# Side-chain substitutions in a minibinder against N-formylglutamate amidohydrolase

The target is an N-formylglutamate amidohydrolase from Alphaproteobacteria, or possibly one domain of it.

Target sequence: MDGETLSPAAIRPAPAAPCNGAAHEVQRPREQLLPVVVASPHSGAVYPRALLDASPLDLGLLRRTEDCHVDRLGAGAVRVGAPLLRAHFPRVFLDVNREPWELDPAMFAEPLPGYVKTRTPRIAAGLGTIPRLVGNGLEIYRAKLTFREARRRVEGLHAPYHAELTALVEETRRQFGRALLIDLHSMPSASWGGRWRKGAKGADIVLGDRYGTACSRDIIAAADAQLSDRGYRVVRNDPYSGGYTTRRYGRPDKGRHALQVEINRALYMDEATLAPRPGFARLARDLTALFECLGAALQPQAA

The binding site consists of loops and short helical segments rich in arginine, interspersed with nonpolar and aromatic side chains. Against it lies an 81-residue minibinder.

Starting binder sequence: MIRIDITPEQFEEFVKKLFKEMKKLSGSGDDFDDDDDFDDLLAILKHILFSHPPDSNGTVKVVFNFYGMSIEIEVNLKDRR

The two are predicted to dock like this:
Amino acid sequence: MDGETLSPAAIRPAPAAPCNGAAHEVQRPREQLLPVVVASPHSGAVYPRALLDASPLDLGLLRRTEDCHVDRLGAGAVRVGAPLLRAHFPRVFLDVNREPWELDPAMFAEPLPGYVKTRTPRIAAGLGTIPRLVGNGLEIYRAKLTFREARRRVEGLHAPYHAELTALVEETRRQFGRALLIDLHSMPSASWGGRWRKGAKGADIVLGDRYGTACSRDIIAAADAQLSDRGYRVVRNDPYSGGYTTRRYGRPDKGRHALQVEINRALYMDEATLAPRPGFARLARDLTALFECLGAALQPQAA
Amino acid sequence: MIRIDITPEQFEEFVKKLFKEMKKLSGSGDDFDDDDDFDDLLAILKHILFSHPPDSNGTVKVVFNFYGMSIEIEVNLKDRR
């Protein structure tokens, strides 16, 4: 049995970088059939040399911060007529699910411009547009960065990603009258172990709609029901209610809805090696069915 | 350094208290949105806790830096099933 000799310490190699060196990628259907856009902002695994040279952390540790494979889990979107946007750069290099100018002054050799947010809960936790810490307190960079480097990342990565996502959402809204952004993420399996609350069962999927402000009640109810019917334990808004993307793009009064989908990593991967597990293909099919279900829910506004 | 030892049941209440103190220390309020920032703080701290195995005492630690002050939150998971 070849599988019995697996090396538990081996980290699955990252996917190949795109041939054209693009920072993000849109995979488009031949024809968009659903009022749905799918995004995978944290599955990027093309690590810039500048990051690897500047960090004392080994690549395996950095890679454990990824929402590994989530772009692959969402690939069925294209087959059923929805575009898929994914970032190729890793979230530890530049996090598109944060404000564009939210930086920790402790990371920089110089004072930051006045327009930079520096005193937020995300910054205090070591996160932000360019995160400072990974894990529980590990510094990503051995030395301070320049603001010029931060600006290069924001203007070269953050702004183009969101320009693309904005365009996709607005194109979809124009074509169908409404648009739903499904922002795909994954979460550590321990997030929902029974230890957090006595007697509580863990969640397989957390749906985040910013407590009802980012999408209509019918959409999150349809997502919940569809996933529950397929046997997933679904929780809403706890602990993940949606991030910057959900807040920015969720304007249901203007026909633009956003829903964050957080997937328990144990459903589809080995968290130690990053290797896919049996059940990966079923989960990918179930997510594709979710995209179709939500697309249908948006369209039958009684025509 | 401030060290706080709490149970999972006390965690959200503590985060509410922490959030209020952060707002007071912020001074301007320009960087804080009461509803969104509390939800984000809670999600971030839970994510950190859930990303790390408990130590030998059954505790998970979160280190939190604000205004030059380090806060270490220990959540005790012992005796939970």

The binder's second helix spans the site, with its acidic beginning facing target R122, R210 and R247, its middle near P239 and Y240, and its end against W196. The binder's second strand runs past target A124 and N136. All structures here are computed, and each binding change reflects how a model rates the variant's interface, with nothing measured.

Substitutions always refer to the binder. Each mutant is compared with its parent, the best design up to that point.

## 1. P8→V + L25→T + D39→S + F50→Y

This mutant is expected to be a weaker binder than the starting design. In the parent, binder P8 and F50 rest against target W196, F50 also meets A190, the L25 backbone hydrogen-bonds to R119, and D39 grazes R210 and Y211. A tyrosine hydroxyl might sit poorly in the nonpolar surroundings of position 50, but the mutant cannot be placed reliably and no substitution can be singled out.

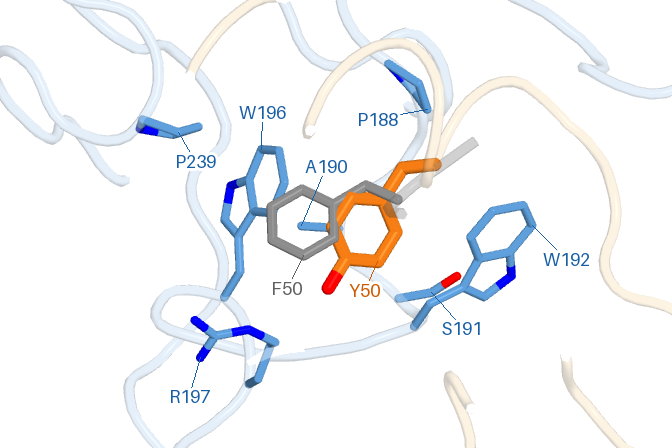
F50→Y near target A190 and W196, with the old side chain gray, the new one orange and target residues blue, as in all close-ups. In every panel, a dashed line is a polar contact in that particular model; a bond that most other predictions lack is treated as absent in the text.

## 2. D39→P

Proline here is predicted to impair binding. It packs against target Y211, which the aspartate only brushes, but farther along the helix binder H47 loses its packing on Y240 and F50 leaves A190. Proline cannot donate a backbone hydrogen bond, so it plausibly distorts the helix that presents these residues.

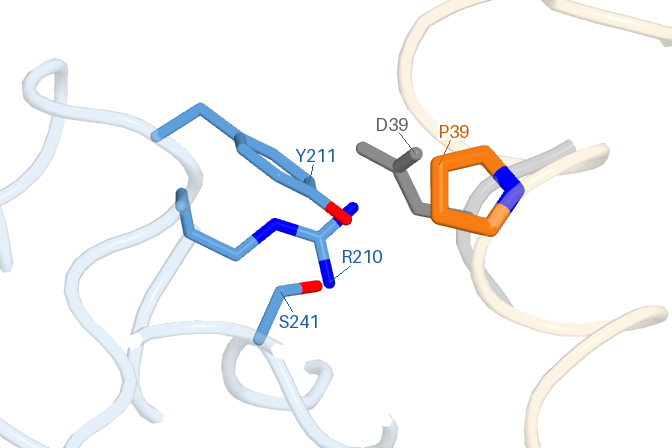
D39→P beside target R210, Y211 and S241.

## 3. L41→F + V63→P + F66→E + L77→M

The modelled interface deteriorates sharply, and no dependable binding arrangement emerges. In the parent, binder L41 packs on target P121, L77 lies against R195 and W196, and the V63 backbone hydrogen-bonds to N136. F66 hardly reaches A124. Placing both a proline and a charge in the second strand could disrupt the binder's own fold, although these effects are not separated from the rest.

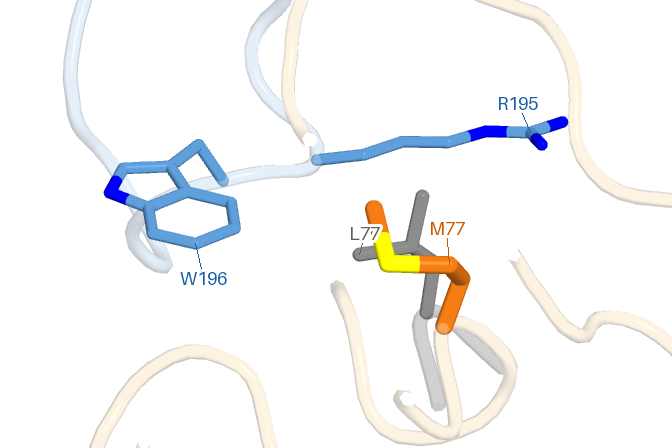
L77→M near target R195 and W196, with the mutant overlaid on the parent's pose.

## 4. P8→V + K46→R + F50→L + F64→Y

The result is a predicted loss. Binder P8 and F50 originally share target W196, while F64 covers A124 and A125. K46 packs on P239 and pairs with D238, but lies near the positive R197. Arginine keeps that like charge, and leucine offers less surface than phenylalanine. Either may matter, but the mutant's placement is too uncertain to tell.

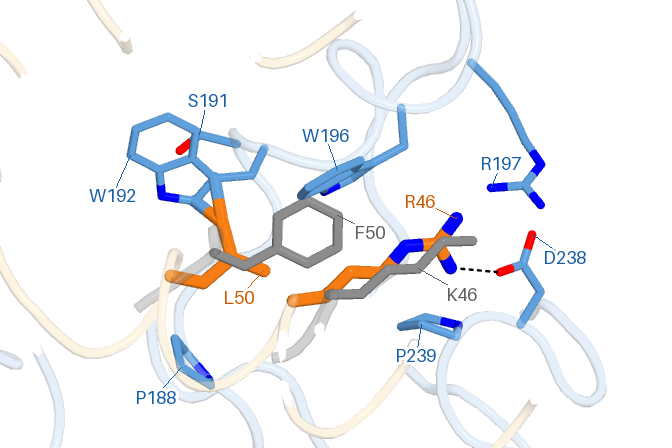
F50→L + K46→R near target W196, R197, D238 and P239.

## 5. D31→N

Predicted binding is essentially unchanged. The aspartate, in a binder loop, lies against target K117, R119 and T120 and hydrogen-bonds to the R119 backbone, whereas asparagine merely skims K117. These contacts appear to contribute little in this parent, which is retained.

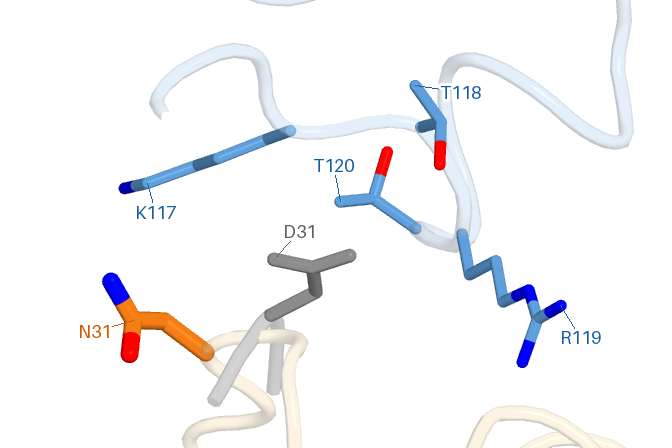
D31→N beside target K117, R119 and T120.

## 6. V63→Y

The modelled interface neither improves nor deteriorates appreciably. Binder residue 63 bonds to target N136 through its backbone, and tyrosine preserves that bond. A main-chain contact can tolerate a very different side chain, though the larger ring brings no evident benefit and is not kept.

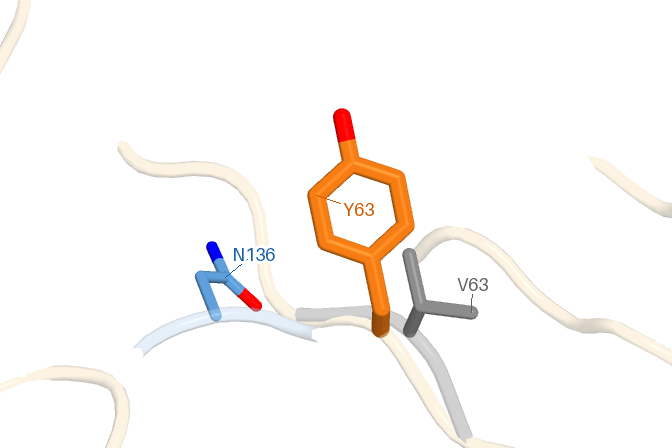
V63→Y next to target N136.

## 7. F11→L

This mutant is expected to bind about as well as its parent. Leucine gives up the phenylalanine's packing on target W196, and binder V75 also leaves that ring, while D39 gains a salt bridge to R210. The changes may offset each other, or F11 may simply be a peripheral contact. The parent stands.

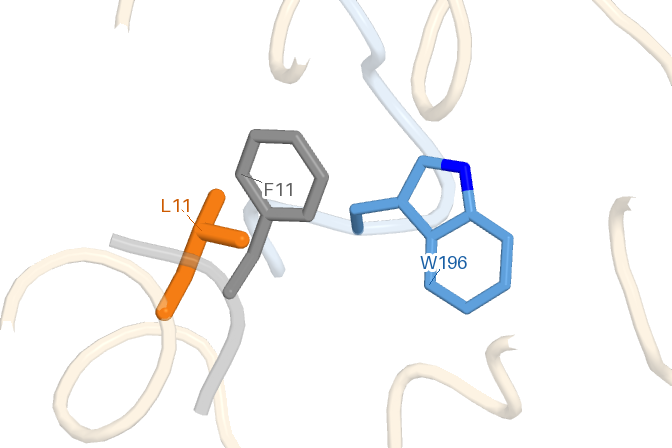
F11→L near target W196.

## 8. V63→T + R80→K

Neither a gain nor a loss is predicted. Threonine loses the backbone bond to target N136, and lysine makes no lasting contact in place of the arginine's hydrogen bonds to the R195 and W196 backbone. Binder F50 meanwhile reaches P239. The lost contacts seem dispensable, and the starting design remains the parent.

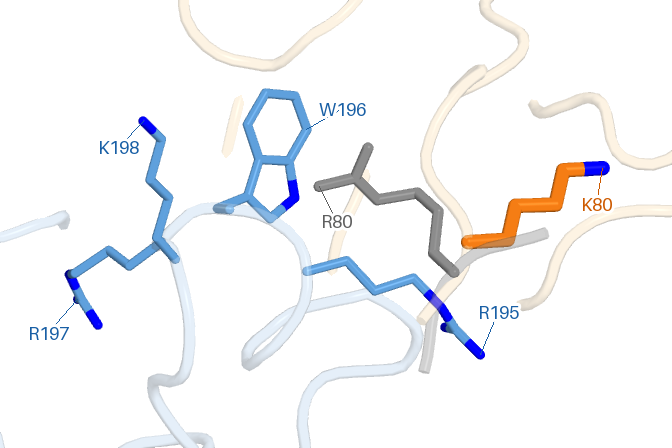
R80→K near target R195, W196, R197 and K198.

## 9. F32→E + D36→E + L49→F + F64→V

A much weaker binder is expected, and its position on the target is unresolved. In the parent, binder F32 packs on target P121, L49 on W196, and F64 on A124 and A125, while D36 forms salt bridges with R210 and R247. Replacing a nonpolar contact with a charge, or lengthening an acid that is already paired, could be costly, but the individual contributions are unknown.

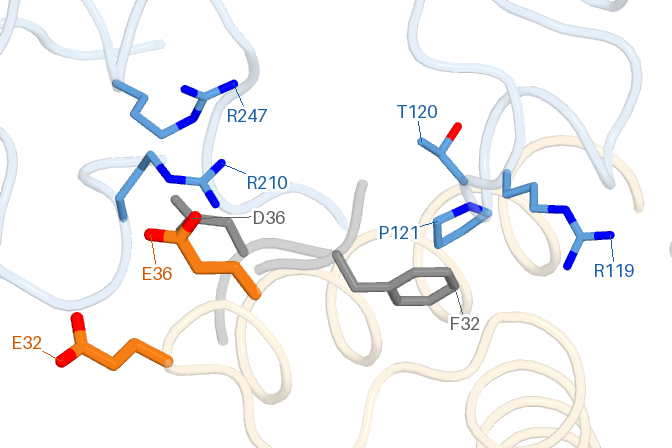
D36→E + F32→E near target P121, R210 and R247.

## 10. A43→I

The modelled interface deteriorates. Binder A43, midway along the second helix, only just reaches target P239 and Y240, which might suggest space to fill. With isoleucine, however, the complex has no reliable arrangement. The likely reading is that the helix approaches too closely here to admit a larger side chain.

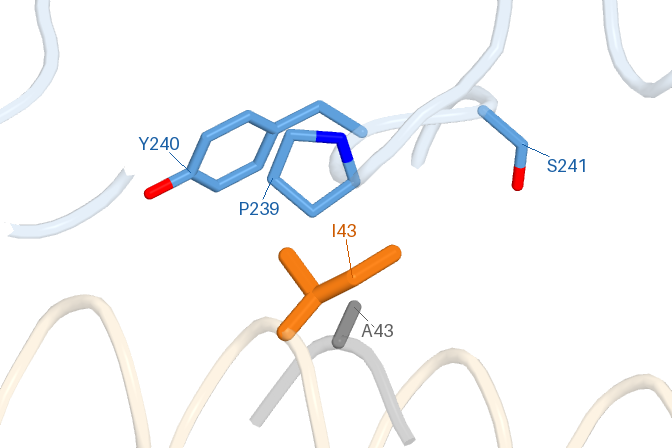
A43→I facing target P239, Y240 and S241.

## 11. K46→V

Valine is predicted to improve binding, and this mutant becomes the parent. The lysine's salt bridge to target D238 is lost, along with its unfavorable proximity to R197, and valine packs on S191 and W196. Elsewhere, binder E12 pairs with R197, A43 settles on Y240 and I48 meets L127. Charge relief alone is an unlikely explanation, since the same repulsion disappears in mutants 5, 6 and 8 without benefit. The new packing and ion pair probably contribute.

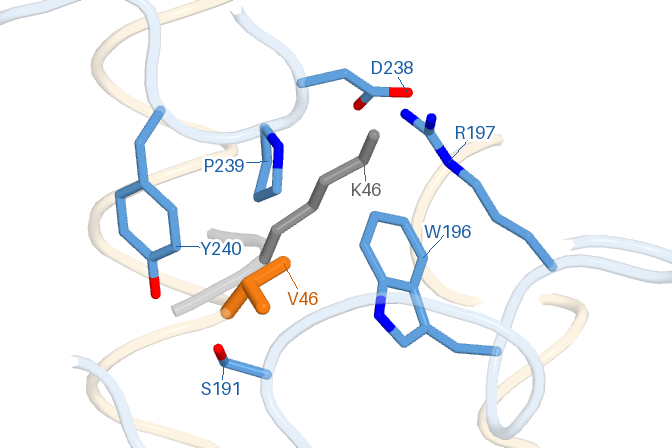
K46→V among target S191, W196, R197 and D238.

## 12. H47→F + F64→V

The pair gives a predicted gain and is carried forward. Binder H47 packs on target P188 and Y240 and hydrogen-bonds to the latter. Phenylalanine forfeits that bond but keeps the packing and extends it to T65 and R91, suggesting a pocket suited to a nonpolar ring. V64 retains contact with A124, while A125 passes to binder I44. The credit cannot be divided, although F64→V, also present in mutant 9, is evidently acceptable in this setting.

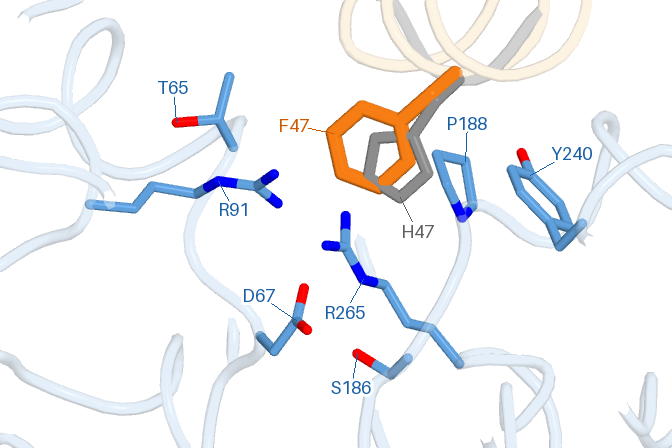
H47→F surrounded by target T65, R91, P188 and Y240.

## 13. D40→E

This conservative substitution is predicted to impair binding severely. Binder D40 forms salt bridges with target R122, R210 and R247, and glutamate holds R122 and R210 but loses R247. New contacts nearby, including a hydrogen bond from binder D39 to Y211, do not compensate. Because the charge is the same, the extra methylene presumably moves the carboxylate away from the point where the arginines converge.

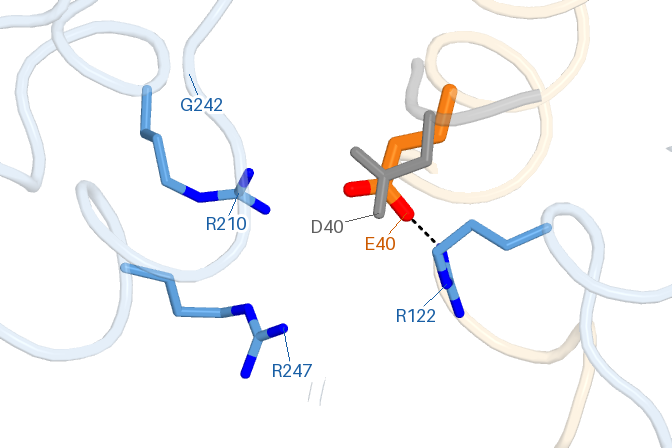
D40→E among target R122, R210 and R247.

## 14. P8→I + I44→A + L49→F + H52→F

The mutant is expected to bind more weakly. Binder I8 adds target R195 to its W196 contact, and F52 spreads onto L61, T65 and L138, but loses the histidine's hydrogen bond to the G135 backbone. Alanine at 44 keeps only L127, abandoning R122 and A125. F49 leaves W196, and F47 slips off Y240. Added packing at the edges apparently fails to offset losses along the central helix, though no one substitution is isolated.

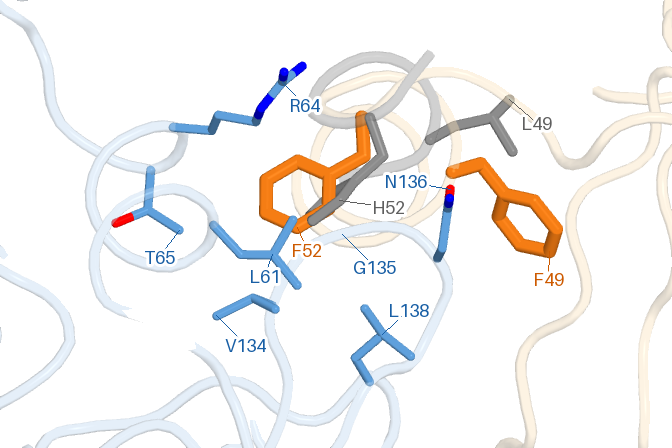
H52→F + L49→F near target L61, R64, G135 and N136.

## 15. E9→A + A43→D

A large loss is predicted. Binder E9 scarcely contacts target W196, and alanine has no persistent partner. D43 stays on Y240 and adds hydrogen bonds to S241, while I44 loses A125. The new bonds do not explain the outcome. Burying a charge in a tight space could outweigh them, consistent with the poor tolerance of isoleucine there, but a contribution from E9→A cannot be excluded.

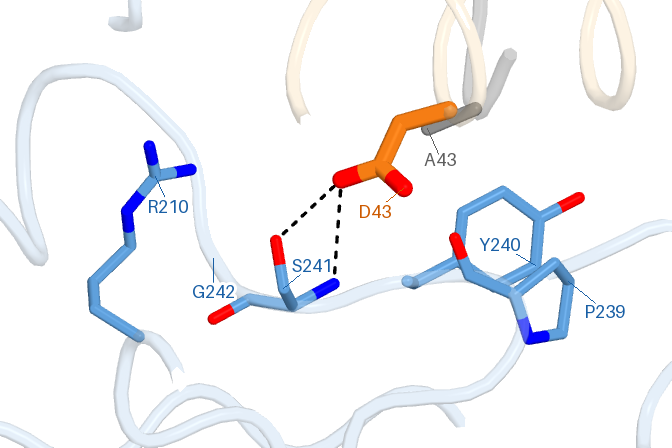
A43→D beside target P239, Y240 and S241.

## 16. E9→N + D33→L + I48→Q + N65→S

The modelled interface improves, making this mutant the new parent. Binder N9 reaches target K198, and L33 replaces an unengaged aspartate, covering P121 as F32 withdraws. Q48 trades packing on L127 for contact with G135 and a hydrogen bond to the A125 backbone. S65 preserves the main-chain pairing with A124 and adds a hydrogen bond to R132, while D31 gains a salt bridge to R119. Each new side chain suits its surroundings, but the gain belongs to the set.

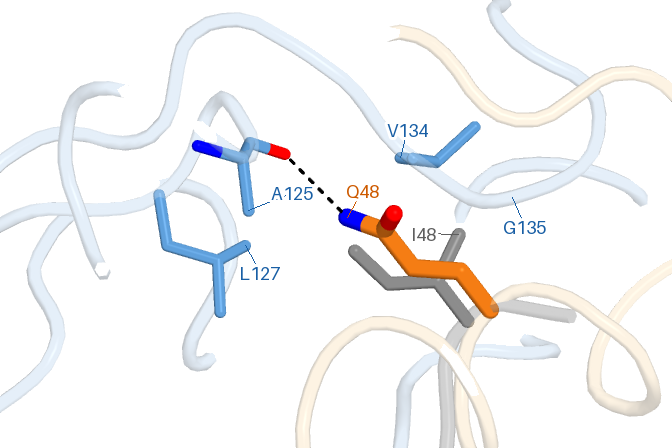
I48→Q near target A125, L127, V134 and G135.

## 17. N9→Q + E12→N + D31→N + F50→L

These substitutions are predicted to impair binding. Binder Q9 loses target K198, and the asparagines at 12 and 31 give up salt bridges to R197 and R119. F50 spans P188, A190, S191, R195 and W196, whereas leucine retains only P188. Reduced packing and lost charge pairing are both plausible causes. D31→N is neutral in mutant 5, but that parent lacks the R119 salt bridge.

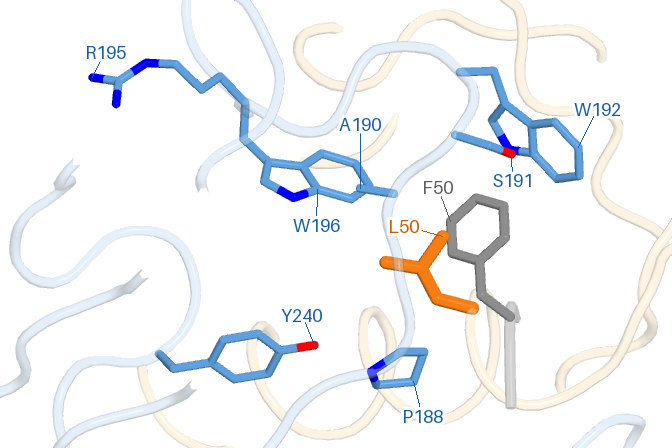
F50→L near target P188, A190, S191 and W196.

## The resulting design and the preferences of the site

Mutant 16 is the best design overall, carrying E9→N + D33→L + K46→V + H47→F + I48→Q + F64→V + N65→S. It is expected to be a much stronger binder than the starting design, and its interface is modelled with confidence.

Final binder sequence: MIRIDITPNQFEEFVKKLFKEMKKLSGSGDDFLDDDDFDDLLAILVFQLFSHPPDSNGTVKVVVSFYGMSIEIEVNLKDRR

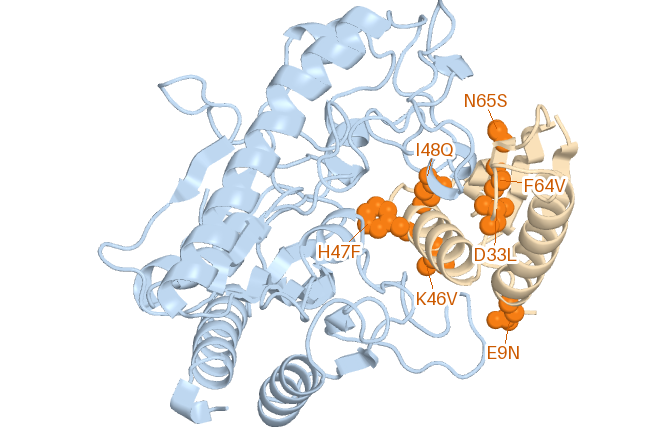
The final complex, with the target pale blue, the binder pale orange and side chains that differ from the start shown as orange spheres.

The predictions favor an interface carried by the binder's second helix. The clearest evidence, from single substitutions, supports aspartate at 40 between target R122, R210 and R247, a small alanine at 43 against Y240, and nonpolar valine at 46 against S191 and W196. Combined substitutions suggest phenylalanines at 47 and 50 around P188, and a substantial aliphatic side chain at 44.

Around this core, the favored design pairs binder acids at 12, 31 and 36 with target arginines and covers P121 with leucines at 33 and 41. Polar side chains at 48, 52 and 65 hydrogen-bond to the target backbone or to R132. Binder positions 11, 63 and 80 appear more permissive.

The models disfavor proline within the second helix, a longer acid at 40, bulk or charge at 43 and, more tentatively, a positive residue at 46 or replacement of F50. On this arginine-rich surface, they favor acids of the right reach beside closely fitted nonpolar packing.